User: What chemical problem does this site on a bacterial SGNH hydrolase-type esterase domain-containing protein pose for a 90-residue minibinder?

Target: MLSLPGVLEREKPALLILCHGGNDLLRRLDRQQTANNIRAMIRIARERGIGVILIAVPSPGLALSPAPFYREIAAEMKIPLEEEALTGVLSDGSLRSDYIHPNAAGYRRLALSISALLKEKGAVE

Starting binder: MKEFSYAFAIDEPPEDELVLIVRVDEDGEVILKGMDENGEMTETPPFPPKASKKEIIEWLKEQLKKMGLEDLIPLVEILFKPLVGEDDEQ

This is the structural model for those sequences.
Amino acid sequence: MLSLPGVLEREKPALLILCHGGNDLLRRLDRQQTANNIRAMIRIARERGIGVILIAVPSPGLALSPAPFYREIAAEMKIPLEEEALTGVLSDGSLRSDYIHPNAAGYRRLALSISALLKEKGAVE
Amino acid sequence: MKEFSYAFAIDEPPEDELVLIVRVDEDGEVILKGMDENGEMTETPPFPPKASKKEIIEWLKEQLKKMGLEDLIPLVEILFKPLVGEDDEQ
Repeated sequence: MLSLPGVLEREKPALLILCHGGNDLLRRLDRQQTANNIRAMIRIARERGIGVILIAVPSPGLALSPAPFYREIAAEMKIPLEEEALTGVLSDGSLRSDYIHPNAAGYRRLALSISALLKEKGAVE
Repeated sequence: MKEFSYAFAIDEPPEDELVLIVRVDEDGEVILKGMDENGEMTETPPFPPKASKKEIIEWLKEQLKKMGLEDLIPLVEILFKPLVGEDDEQ
């Protein structure tokens, strides 16, 4: 998990698509620490010129909804956020293989949302 | 060919984070790297240079199948559309 900063440092990808925090939310870890870890990952990427897209992960609860700290992080750090797509996928039984994992159709839906977001922000042509 | 790479960092509860990296170097060699649930990096042998972008995508699909990651094929294919010569924007 925390090895992602080392991977970014070593591999220096042009774009990081970050879908992180689901394990932490399921394990009910401290949400502030989870958010700070995500901020640290984004900061490392930004310092290396790596573009970042953040994917909001739904938190457990009465109904699935994106954890609020994803919106806060995206606004503070001025990075693109796909806030709803994963929640929508995991709310639809035809798009997941179990309650926490998309199936191929679900990943297709997520990828289309990410692609549209990248075009909107001018990150791809 | 221009060098580029994408990194997909995806939580796979209850496992730790999956990190998938697709890299194409300046010589056109393609490498798929994955970090497994134990933090160990797996790297494919390089795909030969001068392959067409379509050949690269088909090869990536085959590697994902071998790694047991078939569900991720649409993600890789859609995000690599600009590389196959198929416009992801018309």

Advisor: The site mixes a strand's backbone hydrogen-bonding groups with greasy side chains and charges, so a binder must cover nonpolar surface without stranding polar atoms. This one pairs its first strand with the target's and lays its second helix alongside. All structures and outcomes here are computed, not measured. Each trial changes the parent, the best binder so far.

User: What does p.Glu12Leu do?

Advisor: It is predicted to strengthen binding and becomes the parent. In the loop after the binder's first strand, glutamate hydrogen-bonds to target Tyr107. Leucine instead nestles against target Cys19, Val57, Leu86 and Pro102, suggesting that covering this nonpolar patch outweighs the lost bond.

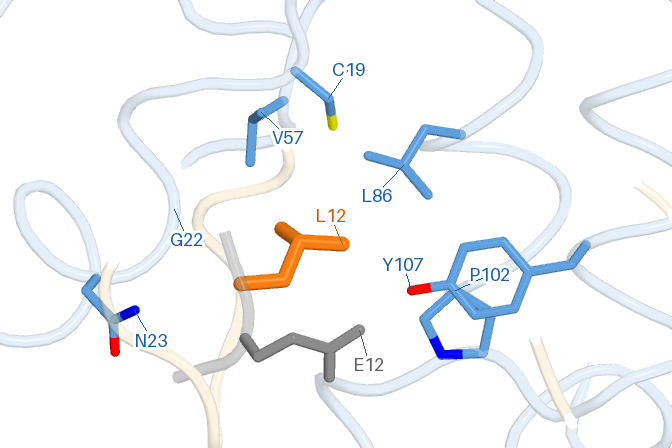
p.Glu12Leu, old side chain gray and new orange, with target Cys19, Val57, Leu86 and Tyr107 in blue. The close-ups each come from a single predicted structure, whose polar contacts are dashed; the text goes by what most predictions agree on, which may be fewer bonds.

User: And p.Tyr6Lys+p.Leu12Trp?

Advisor: The pair ranks lower. Binder Lys6 keeps tyrosine's contact with target Leu15, but Trp12 trades leucine's patch for target Gly22. The ring may be too bulky, though lysine could also contribute.

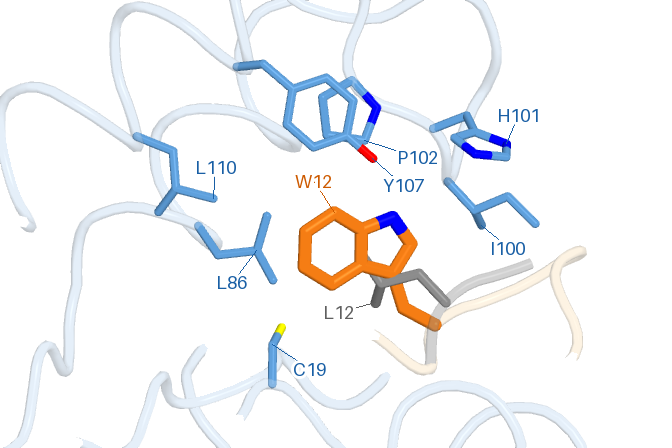
p.Leu12Trp with target Cys19, Leu86 and Pro102.

User: What about p.Phe8Met+p.Glu15Met+p.Asp71Tyr+p.Leu72Gln?

Advisor: This is expected to hurt greatly. The binder's methionines and Tyr71 preserve existing contacts, but its helical Gln72 only grazes target Tyr107, which leucine covers. Binder Leu12 also loses target Val57 and Pro102. Poorer nonpolar packing is a plausible cause.

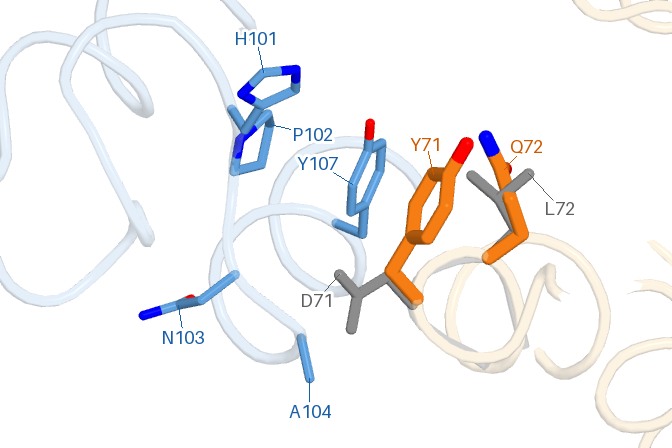
p.Asp71Tyr+p.Leu72Gln with target Asn103, Ala104 and Tyr107.

User: How does p.Glu17Ile fare?

Advisor: It is predicted to weaken binding. Both side chains at this binder loop position touch target Leu4, but isoleucine cannot make glutamate's hydrogen bond to that residue's backbone. Binder Leu12 also loses target Val57 and Leu86, so the cost may extend beyond that bond.

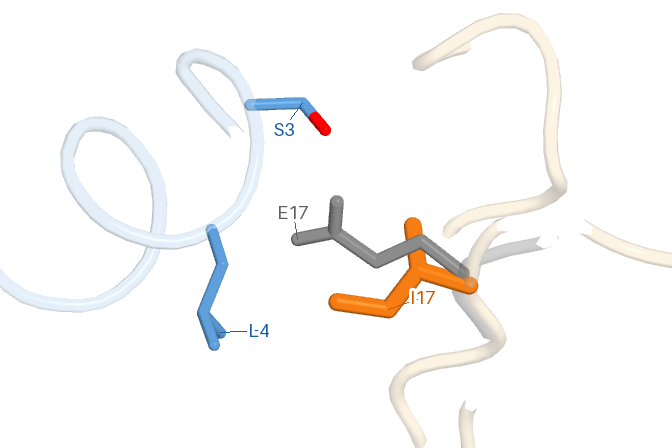
p.Glu17Ile with target Ser3 and Leu4.

User: What happens with p.Leu75Trp+p.Pro82Val?

Advisor: It ranks higher and is carried forward. On the binder's second helix, Leu75 touches target Ala111, whereas tryptophan also spans Ile17, Tyr107, Leu110 and Ile114. Binder position 82 shifts from target Val124 to Ser115. The broad ring seems suited to this hydrophobic surface, but valine is also a better helix former than proline.

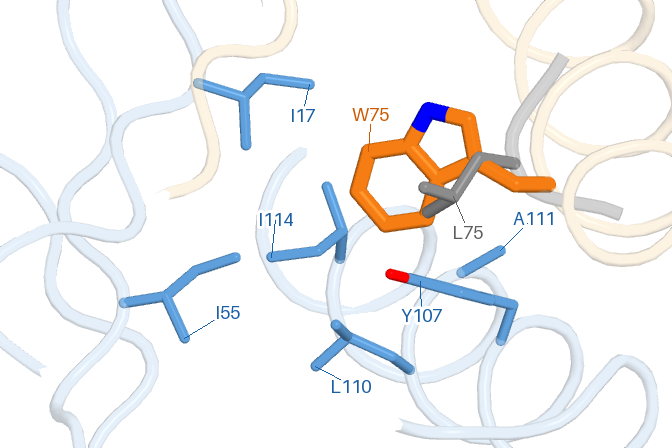
p.Leu75Trp with target Ile17, Tyr107, Leu110 and Ile114.

User: And p.Ile78Lys+p.Leu79Tyr?

Advisor: The pair ranks far lower, with no reliable binding arrangement. The parent's Ile78 rests against target Arg108, Ala111 and Leu112, while its Leu79 skims the surface nearby. Lysine might repel the arginine, or tyrosine might crowd the helices.

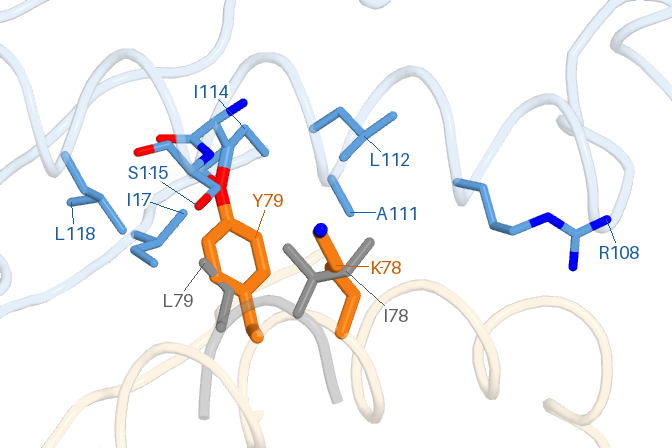
p.Ile78Lys+p.Leu79Tyr with target Arg108, Ala111, Leu112 and Ile114.

User: What does p.Ala7Gly+p.Leu72Ile do?

Advisor: It is expected to hurt. Binder Gly7 keeps the backbone bonds to target Leu15 and Ile17 but lacks alanine's methyl against target Pro13, and its flexibility may loosen the strand. Binder Ile72 still meets target Tyr107, although β-branching is less favorable in helices.

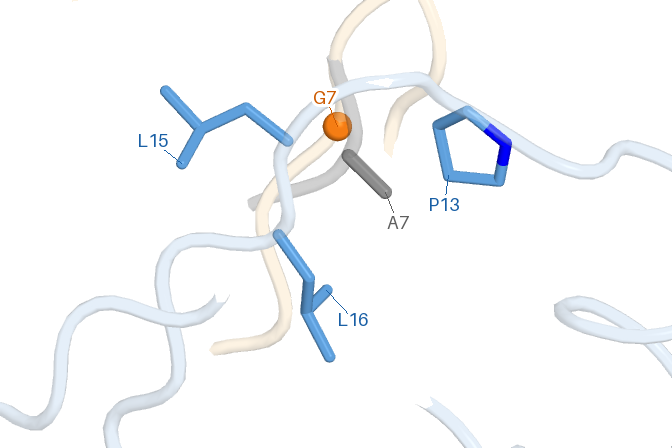
p.Ala7Gly with target Pro13, Leu15 and Leu16.

User: What about p.Tyr6Arg+p.Glu17Asp+p.Met35His+p.Leu79Phe?

Advisor: Binding is predicted to weaken sharply, and the binder cannot be placed with confidence. In the parent, positions 6, 17 and 35 touch target Leu15, Met1 and Val7, respectively. Lost nonpolar contact or another ring at binder position 79 could be responsible.

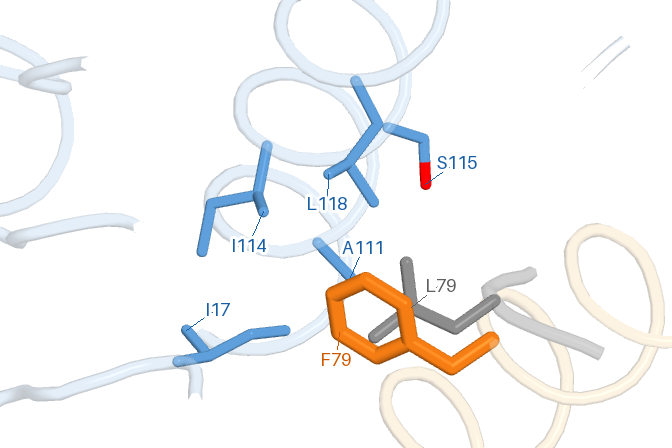
p.Leu79Phe with target Ile17, Ile114 and Leu118.

User: How does p.Phe8Tyr+p.Leu72Asp compare?

Advisor: It ranks lower. The ring at binder strand position 8 keeps target Ile17 but loses Tyr107, and binder Asp72 and Trp75 also fall away from that tyrosine. Added polarity may disrupt this nonpolar cluster.

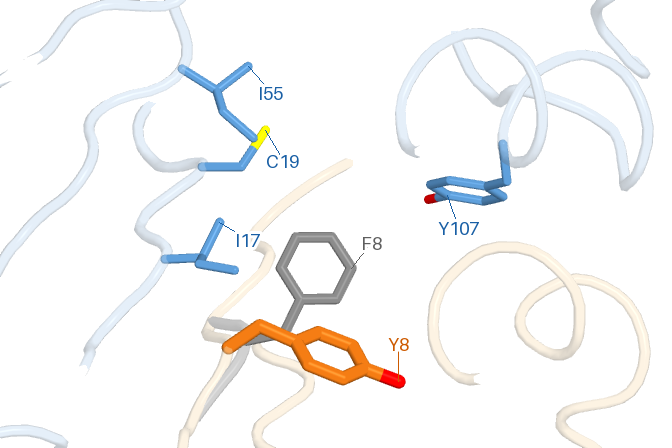
p.Phe8Tyr with target Ile17, Ile55 and Tyr107.

User: And p.Tyr6Phe+p.Asp71Leu?

Advisor: This is expected to hurt. Binder Phe6 retains target Leu15, while helix position 71 keeps target Ala104 and exchanges Asn103 for Tyr107. Aspartate may suit that partly polar edge better, but the contacts give no clear explanation.

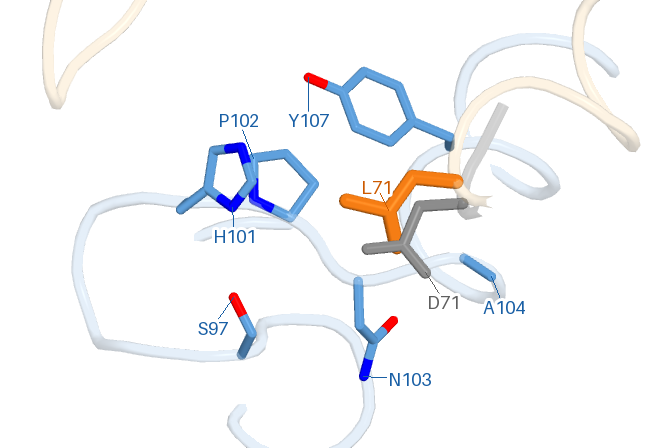
p.Asp71Leu with target Asn103, Ala104 and Tyr107.

User: What happens with p.Tyr6Met+p.Ala7Phe?

Advisor: The pair is predicted to weaken binding. Both binder residues now only brush the target, and position 7 loses its backbone bonds to target Leu15 and Ile17. Phenylalanine may wedge the paired strands apart.

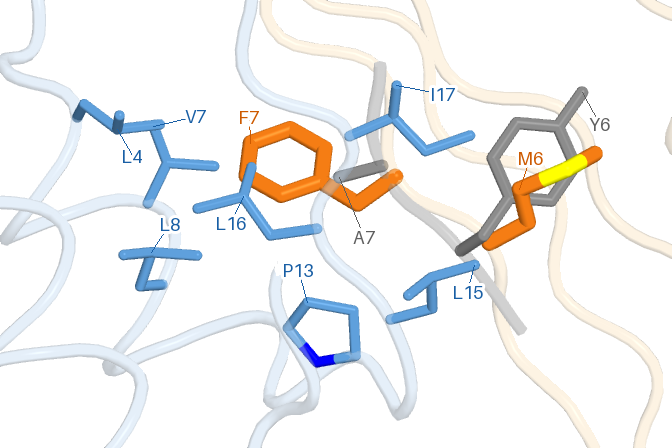
p.Tyr6Met+p.Ala7Phe with target Pro13, Leu15 and Ile17.

User: What about p.Glu15Gly+p.Trp75Leu?

Advisor: It ranks about level, so the parent stays. Binder Leu75 keeps target Tyr107 and Ala111 but gives up tryptophan's wider reach, while loop residue Gly15 gains a backbone bond to target Asn23. The effects may cancel, or tryptophan may matter less than its contacts suggest.

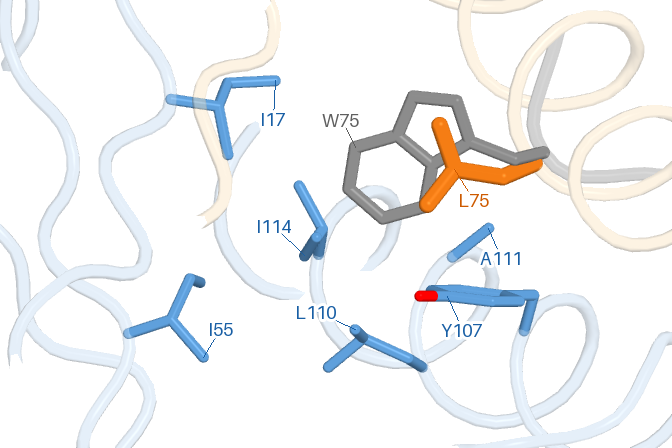
p.Trp75Leu with target Ile17, Tyr107 and Ala111.

User: And p.Ala9Leu+p.Asp11Val+p.Leu72Met+p.Trp75Phe?

Advisor: This ranks lower. At the binder strand's end, Val11 loses aspartate's hydrogen bonds to target Gly22 and Asn23, which may outweigh removing a negative charge near target Asp24. Binder Leu9 loses target Met1, Phe75 no longer reaches target Ile17, and Met72 retains target Tyr107. No single cause is isolated.

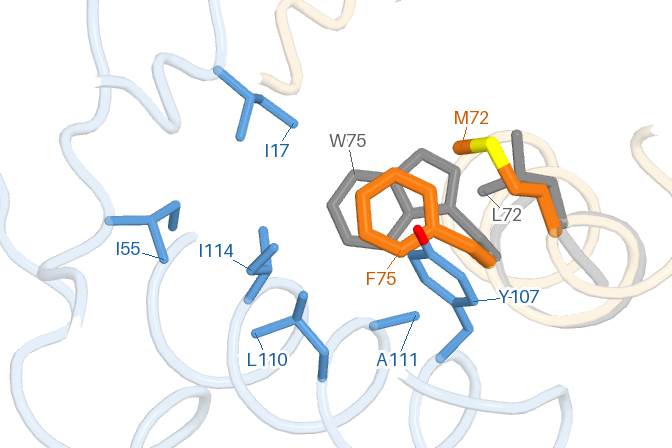
p.Leu72Met+p.Trp75Phe with target Ile17, Tyr107 and Ile114.

User: How does p.Tyr6Phe+p.Lys50Gly fare?

Advisor: It is expected to help and becomes the parent. Binder Phe6 touches target Leu15 more lightly than tyrosine, loop position 50 has no lasting target contact either way, and binder Leu79 gains target Ile114. These shifts hardly explain the gain, and Phe6 also appears in an earlier, lower-ranked pair.

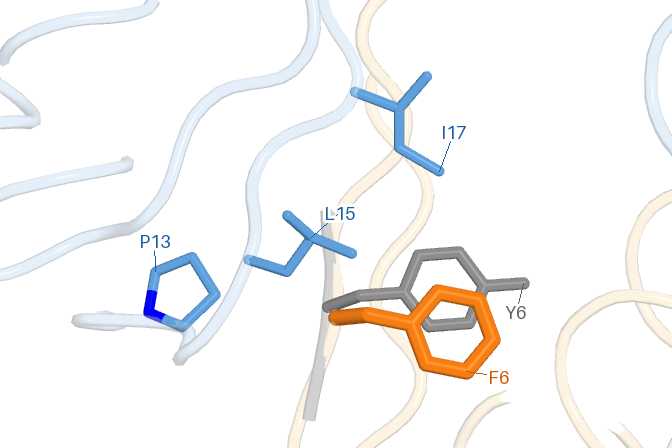
p.Tyr6Phe with target Pro13, Leu15 and Ile17.

User: What does p.Ala7Arg do?

Advisor: It ranks far lower. Binder Arg7 still touches target Pro13, but its backbone pairs with target Ala14 and Leu15 instead of Leu15 and Ile17. Neighboring binder Ser5 loses its backbone bond to target Ala14. The long, charged side chain probably distorts the strand pairing.

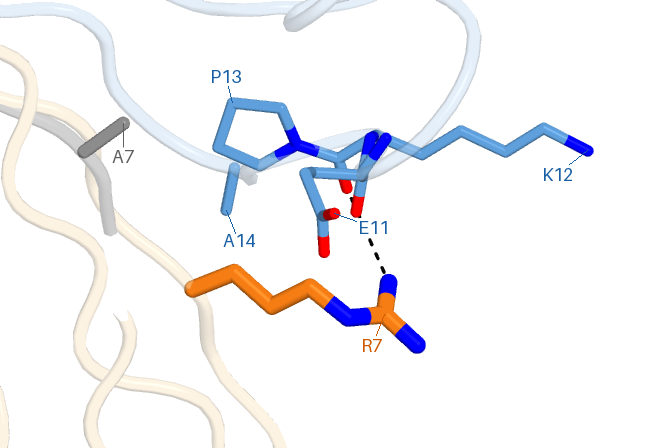
p.Ala7Arg, with the old binder overlaid on the new pose, near target Glu11, Pro13 and Ala14.

User: And p.Ser5Ile+p.Glu17Tyr+p.Ile21His+p.Lys33Arg?

Advisor: This is predicted to weaken binding substantially. Binder Ile5 gains target Pro13 but loses serine's side-chain bond to target Ala14 and backbone pairing with Leu15. Binder Tyr17 rests on target Leu4, while binder His21 and Arg33 keep target Glu11. A frayed strand pairing may contribute.

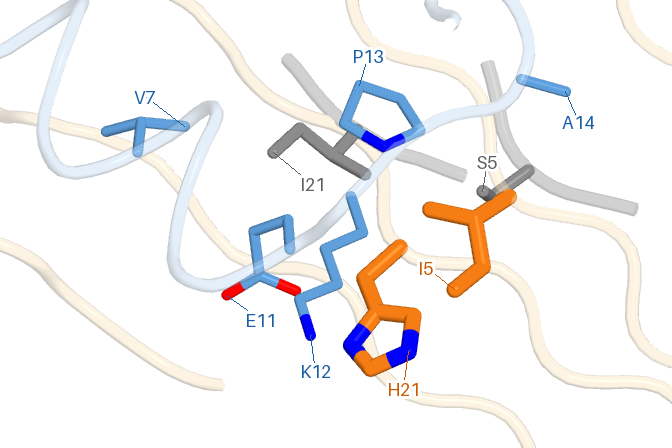
p.Ser5Ile+p.Ile21His with target Glu11, Pro13 and Ala14.

User: What about p.Ala7Val+p.Lys33Gln?

Advisor: It is expected to hurt. Binder Val7 adds contact with target Leu16, but nearby binder Ser5 loses its pairing with target Leu15. On the binder's third strand, neutral Gln33 gives up lysine's salt bridge to target Glu11. Either loss could matter.

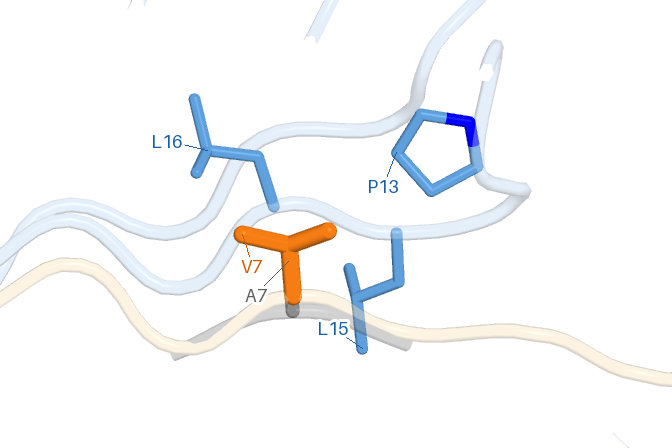
p.Ala7Val with target Pro13, Leu15 and Leu16.

User: How does p.Glu15Gly+p.Gly34Lys+p.Met41Leu+p.Ile56Val compare?

Advisor: It ranks higher and is carried forward. Binder Gly15 again bonds through its backbone to target Asn23, perhaps aided by flexibility. On the binder's fourth strand, position 41 moves from target Val7 to Leu2. Binder positions 34 and 56 stay off the interface, so any effect is presumably indirect. The credit cannot be divided.

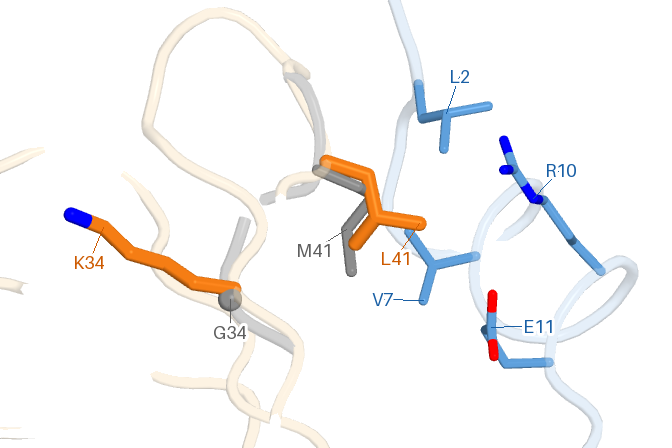
p.Gly34Lys+p.Met41Leu with target Leu2, Val7 and Glu11.

User: And p.Arg23Lys?

Advisor: Predicted binding is essentially unchanged, and the parent stays. On the binder's second strand, lysine loses arginine's salt bridge and hydrogen bond to target Glu11. That link seems dispensable, perhaps because binder Lys33 also pairs with this glutamate.

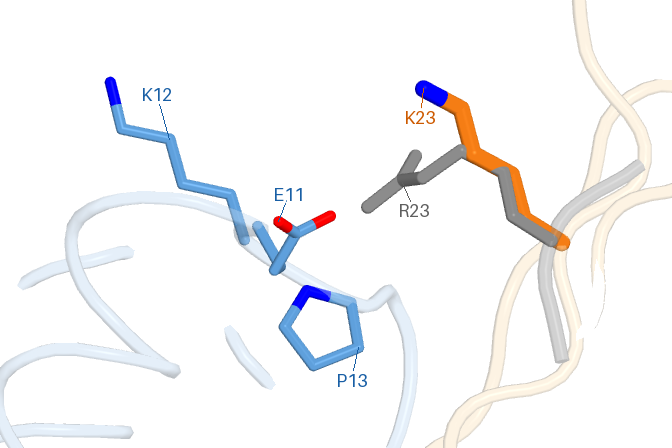
p.Arg23Lys with target Glu11, Lys12 and Pro13.

User: Which design is best overall?

Advisor: The best carries p.Tyr6Phe+p.Glu12Leu+p.Glu15Gly+p.Gly34Lys+p.Met41Leu+p.Lys50Gly+p.Ile56Val+p.Leu75Trp+p.Pro82Val. It ranks far higher than the start, with a confidently predicted interface.

Final binder: MKEFSFAFAIDLPPGDELVLIVRVDEDGEVILKKMDENGELTETPPFPPGASKKEVIEWLKEQLKKMGLEDLIPWVEILFKVLVGEDDEQ

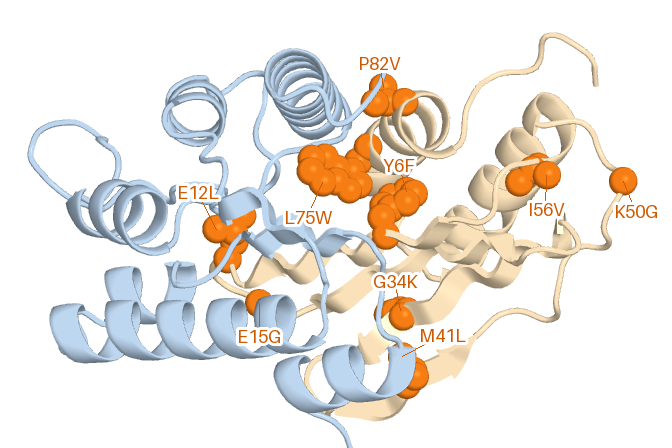
The final complex, target pale blue and binder pale orange, with side chains that differ from the start as orange spheres.

User: What does this target want from a binder?

Advisor: The predictions favor an intact strand pairing, with binder Ser5, Ala7, Ala9 and Asp11 bonding along target Ala14 to Gly22. Position 7 appears to need a small side chain, and alanine outranks every alternative tried. The clearest gain is leucine at binder position 12, against target Cys19, Val57 and Leu86.

They also favor nonpolar binder Phe8, Leu72, Trp75 and Ile78 along the target helix bearing Tyr107 and Ala111, although tryptophan's own benefit is uncertain. At the edges, they support keeping binder Glu17 and, more tentatively, Lys33 near target Glu11.

They argue against arginine at binder position 7 and isoleucine at 17. From combined changes only, they also discourage tryptophan at 12, polar residues at 72, lysine at 78 and aromatic rings at 79.